Ranking variants of a minibinder against a bacilliredoxin

The target is a YphP/YqiW family bacilliredoxin from Flavobacteriales.

Target sequence: MYPEDLVMPMKHELTDKGFQDLTSAEAVNQAIKKEGTTLLMINSVCGCAAGAARPGAVFSLTGDKKPDHLVTVFAGYDKEAVDEARKFLAPFPPSSPCIALFKDGELVHMLERHHIEGNPAGAIAANLQGAYQEYC

Starting binder sequence: DEYYYYNRFFIREMHEFFKEYPDEVREILKEWGLENSSELNILEKNVGKSSEELLETEEAKEYAAQRYDEQLQLEILAFLEERIEFLELKKRQ

All structures and binding outcomes here are computed predictions, with no experimental measurements behind them.

Modeling suggests that the mutation A78Y costs the binder affinity for the target. A78, in binder helix 6, lies just within reach of target Y2, S44, V45 and C46, and with tyrosine there the complex cannot be modeled reliably. The ring is probably too large for a space that suits a methyl group. The starting binder remains the parent sequence, the best design so far, from which each variant is made.

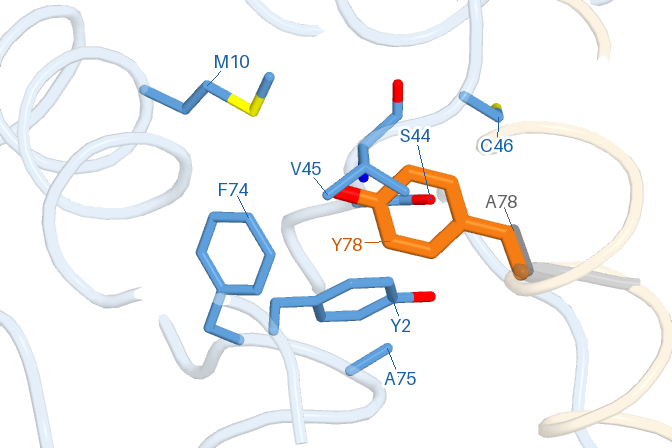
A78Y is overlaid on the earlier design's pose near target Y2, S44, V45 and C46, with the old side chain gray, the new one orange and target residues blue. Dashes in these pictures mark polar contacts in a single prediction; the description keeps to bonds found in a majority of the models.

In this binder, F9A reduces predicted binding. F9 extends from helix 1 to rest against target M1, Y2 and P3, while the alanine variant has no dependable placement on the target. The ring likely anchors the target's N-terminus with a nonpolar surface that alanine cannot supply, and F9 stays.

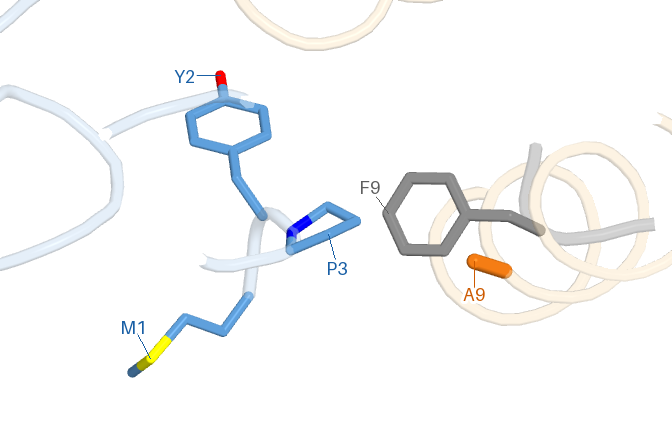
F9A is shown beside target M1, Y2 and P3.

If E85L is tested, it is expected to come out behind the parent sequence. E85, in helix 6, touches target P94 and forms a salt bridge with target R86, although the target's negatively charged D83 is also close. The leucine variant's binding geometry is uncertain, but losing the salt bridge plausibly outweighs any relief from repulsion. E85 is kept.

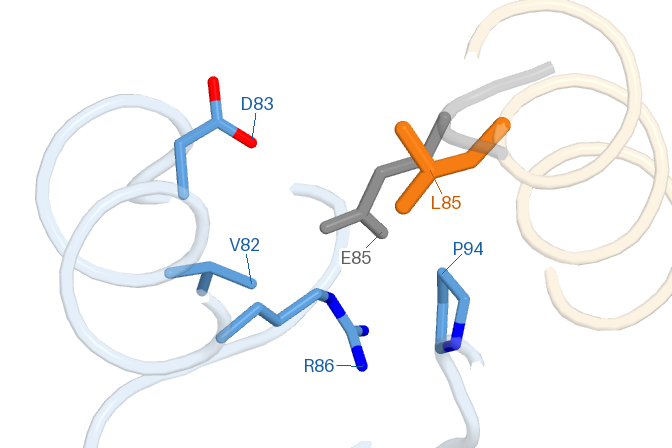
E85L is shown with target V82, D83, R86 and P94.

L89W appears highly beneficial to predicted binding. Near the end of helix 6, leucine meets only target P94, whereas tryptophan covers P93 as well. Proline rings stack well against aromatic faces, which may explain why the gain is large even though binder E82 loses its packing against target P94, and binder E85 its packing against target R86. This variant becomes the parent sequence.

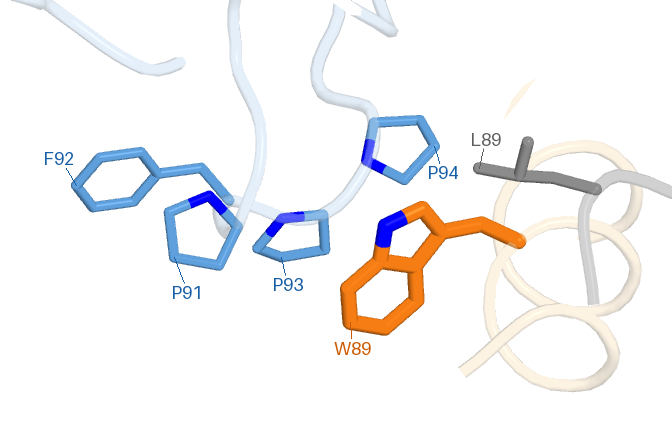
L89W is shown with target P91, F92, P93 and P94.

With L74K, the modeled result is impaired binding. L74, in helix 6, lies against target L6, and lysine reaches both L6 and V45. These side chains are hydrophobic, so the added contact probably cannot repay the cost of drawing a charged group away from water. Leucine is retained.

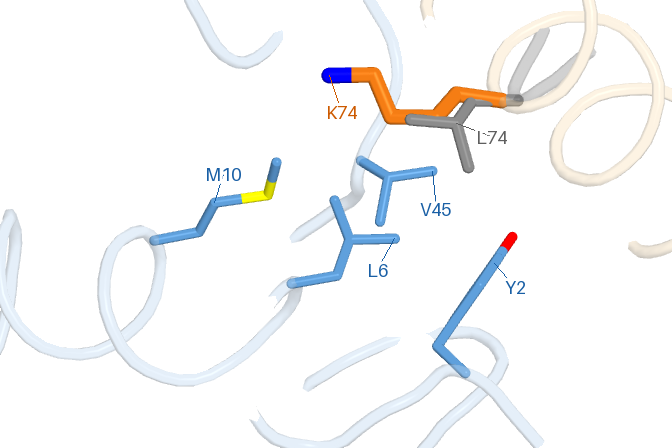
L74K is shown among target Y2, L6, M10 and V45.

Modeling suggests that the binder loses affinity upon W89V. Tryptophan spans target P93 and P94, but valine makes no lasting contact with the target. Binder E82 regains its contact with target P94, apparently too little to compensate for a side chain that falls short of the prolines. W89 stays.

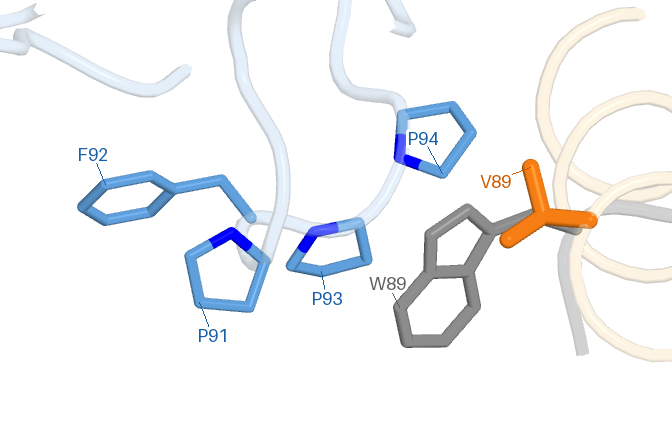
W89V is shown beside target residues P91 through P94.

A78D is predicted to reduce binding. Where alanine only grazes the target, aspartate hydrogen-bonds to target S44, presses against V45 and C46, and forms a salt bridge with R113. These interactions look attractive, but partly burying a carboxylate may cost more than they return. Taken with the tyrosine variant, this points to a site suited to a small, uncharged residue, and alanine remains.

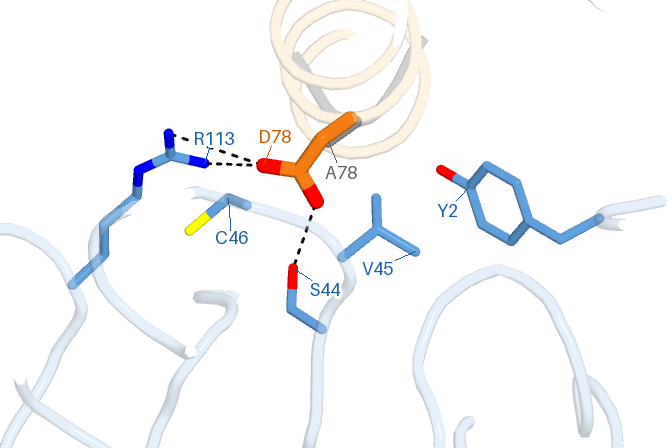
A78D is shown with target Y2, S44, V45, C46 and R113.

In a test, Q71N would be expected to come out about level with the parent sequence. Q71, in helix 6, only brushes target V45, C46 and G47, and the shorter asparagine has no persistent contact. Such a light touch seems to contribute little at this stage, and the mutation is not carried forward.

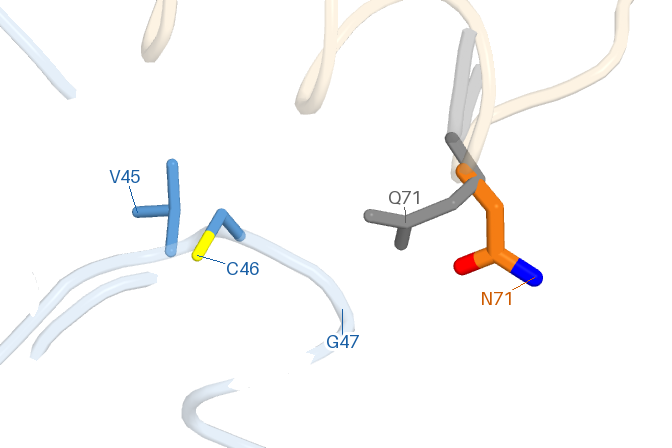
Q71N is shown near target V45, C46 and G47.

W89F appears inconsequential for predicted binding. Phenylalanine lies against target P93 and P94 just as tryptophan does. Since leucine and valine both fare worse than tryptophan, the useful feature is probably an aromatic face that reaches across the prolines. The parent sequence keeps W89.

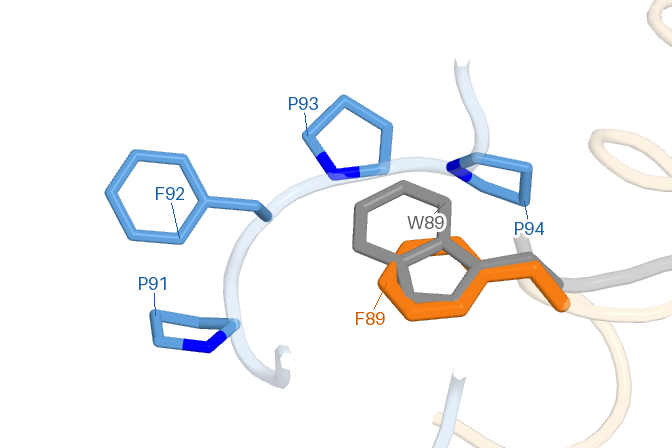
W89F is shown alongside target P91, F92, P93 and P94.

The binder is changed by F86R, and a large enhancement of computed binding follows. At this helix 6 position, phenylalanine contacts target P93. Arginine runs along both P93 and P94 and donates a hydrogen bond to the P94 backbone. Its long aliphatic stem likely preserves nonpolar packing while its tip satisfies a carbonyl, which phenylalanine cannot do. The parent sequence now carries L89W + F86R.

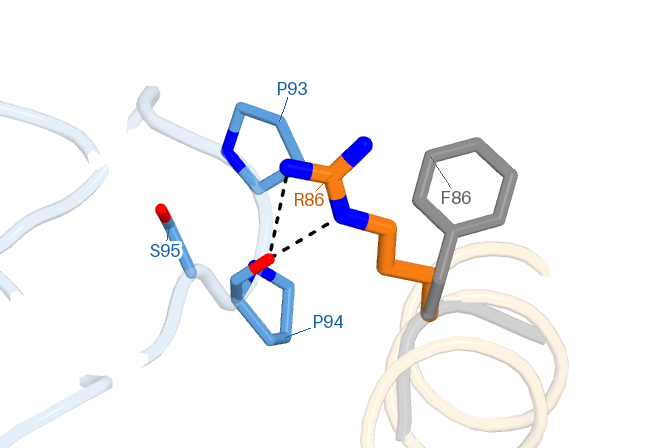
F86R is shown with target P93, P94 and S95.

Modeling suggests that the binder gains affinity upon E75D. In helix 6, either acid sits against target C46 and accepts a hydrogen bond from the backbone of target G47. The differences arise nearby, where binder Q71 now packs against target G47 and binder F79 against target C46. The shorter side chain may let the helix settle closer while keeping its hydrogen bond. E75D joins the parent sequence.

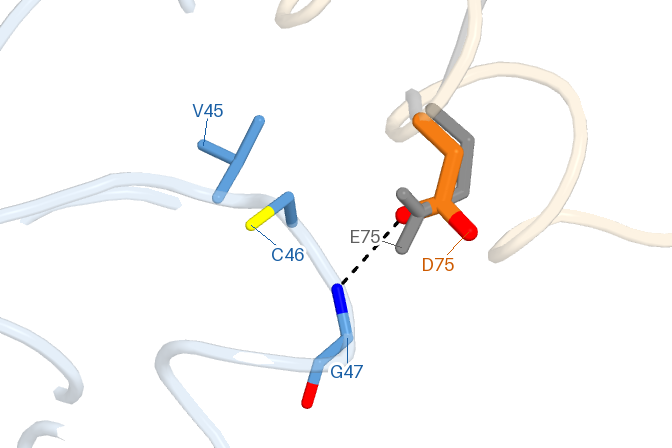
E75D is shown beside target V45, C46 and G47.

In this binder, E70L does not appreciably alter predicted binding. Although position 70 belongs to helix 6, neither glutamate nor leucine engages the target consistently. Binder L74 picks up a contact with target Y2 without evident benefit, and E70 stays.

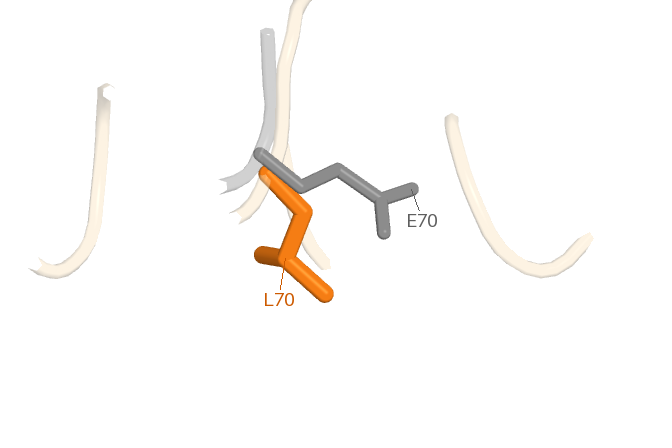
E70L is shown with no target residue close enough to draw.

If E39I is tested, it is predicted to roughly match the parent sequence. Position 39 lies in helix 3, away from the target with either side chain. That distance probably explains why trading a charge for a hydrophobic group matters so little, and the mutation is set aside.

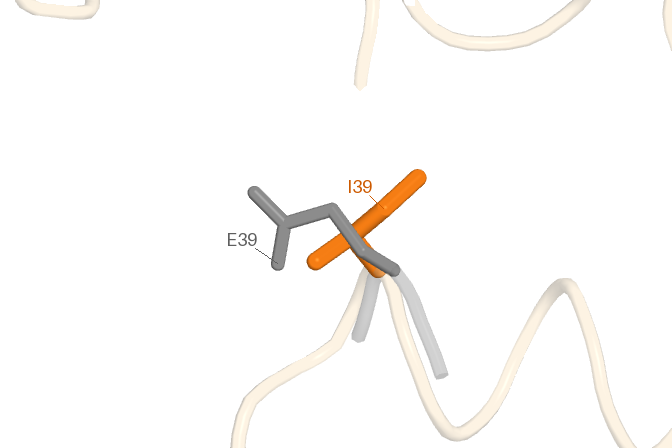
E39I is shown without target residues, as none lies nearby.

E81P appears severely detrimental to modeled binding. E81 only skims target Y2, A75 and G76 in the parent sequence, and proline holds no stable contact. Elsewhere, binder L77 exchanges its packing against target Y2 for a backbone hydrogen bond to it, while binder A78 and W89 gain contacts with target C46 and F92, respectively. Proline lacks the amide hydrogen needed within a helix, so the likely cause is distortion of helix 6, which carries most of the interface. E81 is retained.

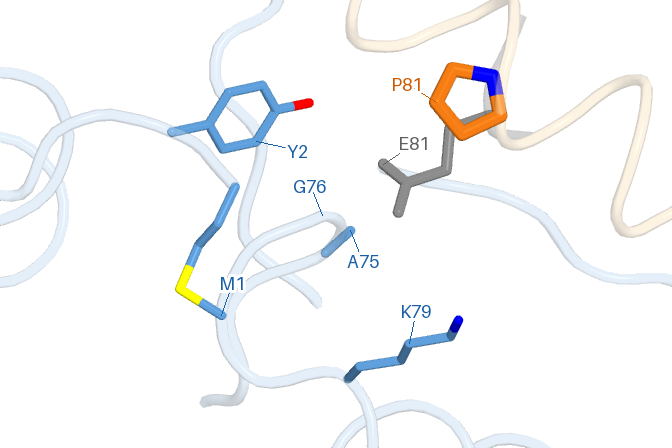
E81P is shown with target M1, Y2, A75, G76 and K79.

What follows from E82Y is an impairment of predicted binding. E82, in helix 6, forms a salt bridge with target R113 and a hydrogen bond to the backbone of target S96. Tyrosine preserves the packing against target S95 and R113 but makes neither polar interaction, which suggests that the carboxylate is what matters. Target C46 also loses contact with binder F79 and gains it with binder A78. The parent sequence keeps E82.

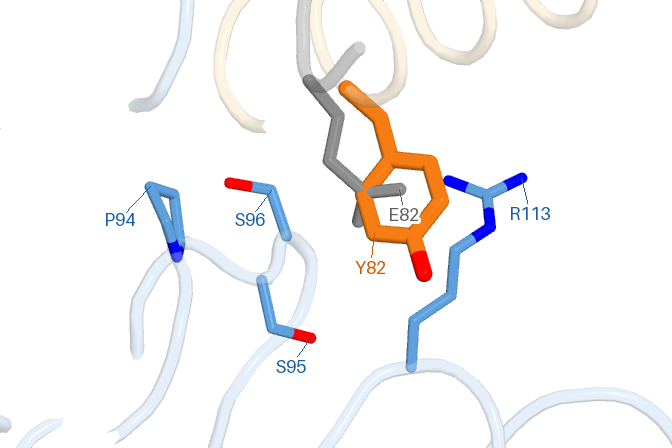
E82Y is shown near target P94, S95, S96 and R113.

Modeling suggests that the binder retains its affinity upon E85D. Aspartate keeps the salt bridge with target R86 and the contact with target P94. It also avoids the close approach to target D83, and binder Y6 gains a hydrogen bond to target D5, yet no net benefit results. Set beside E85L, this implies that negative charge matters more here than length. E85 stays.

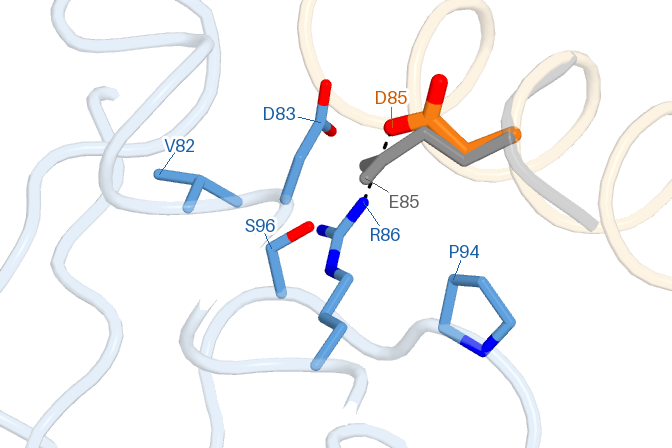
E85D is shown among target V82, D83, R86, P94 and S96.

The best design overall carries E75D + F86R + W89 in place of L89, that is, E75D + F86R + L89W. It is predicted to bind far better than the starting binder, and its interface is modeled with confidence.

Final binder sequence: DEYYYYNRFFIREMHEFFKEYPDEVREILKEWGLENSSELNILEKNVGKSSEELLETEEAKEYAAQRYDEQLQLDILAFLEERIERLEWKKRQ

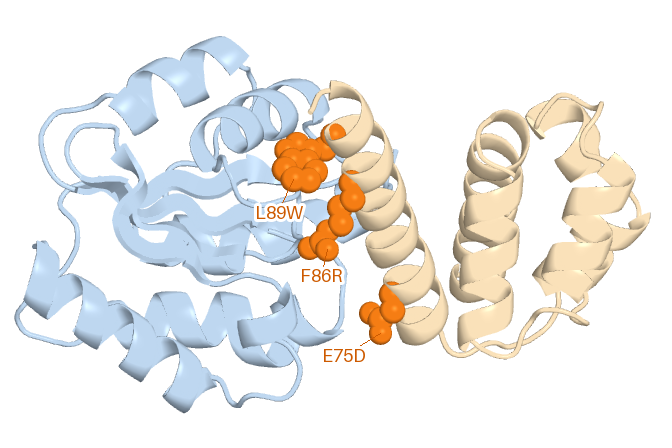
The whole final complex is shown with the target pale blue, the binder pale orange and the side chains that differ from the start as orange spheres.

The predictions favor a binder that lays an unbroken helix 6 across this target, supported by the ring of binder F9 at the target's N-terminus. Target P93 and P94 are best served by tryptophan or phenylalanine at binder position 89 and by arginine at 86, which combines packing with a backbone hydrogen bond. Acidic binder residues are favored where they have suitable partners: aspartate at 75 for the backbone of target G47, glutamate at 82 for target R113 and S96, and either acid at 85 for target R86. Near target L6 and V45, the preference is for a hydrophobic leucine at binder position 74 and a small alanine at 78.

On the binder, the predictions disfavor bulk or negative charge at 78, lysine at 74, small side chains at 9 or 89, loss of the acids at 82 or 85, and especially proline at 81. The substitutions tried at 39, 70 and 71 make little predicted difference.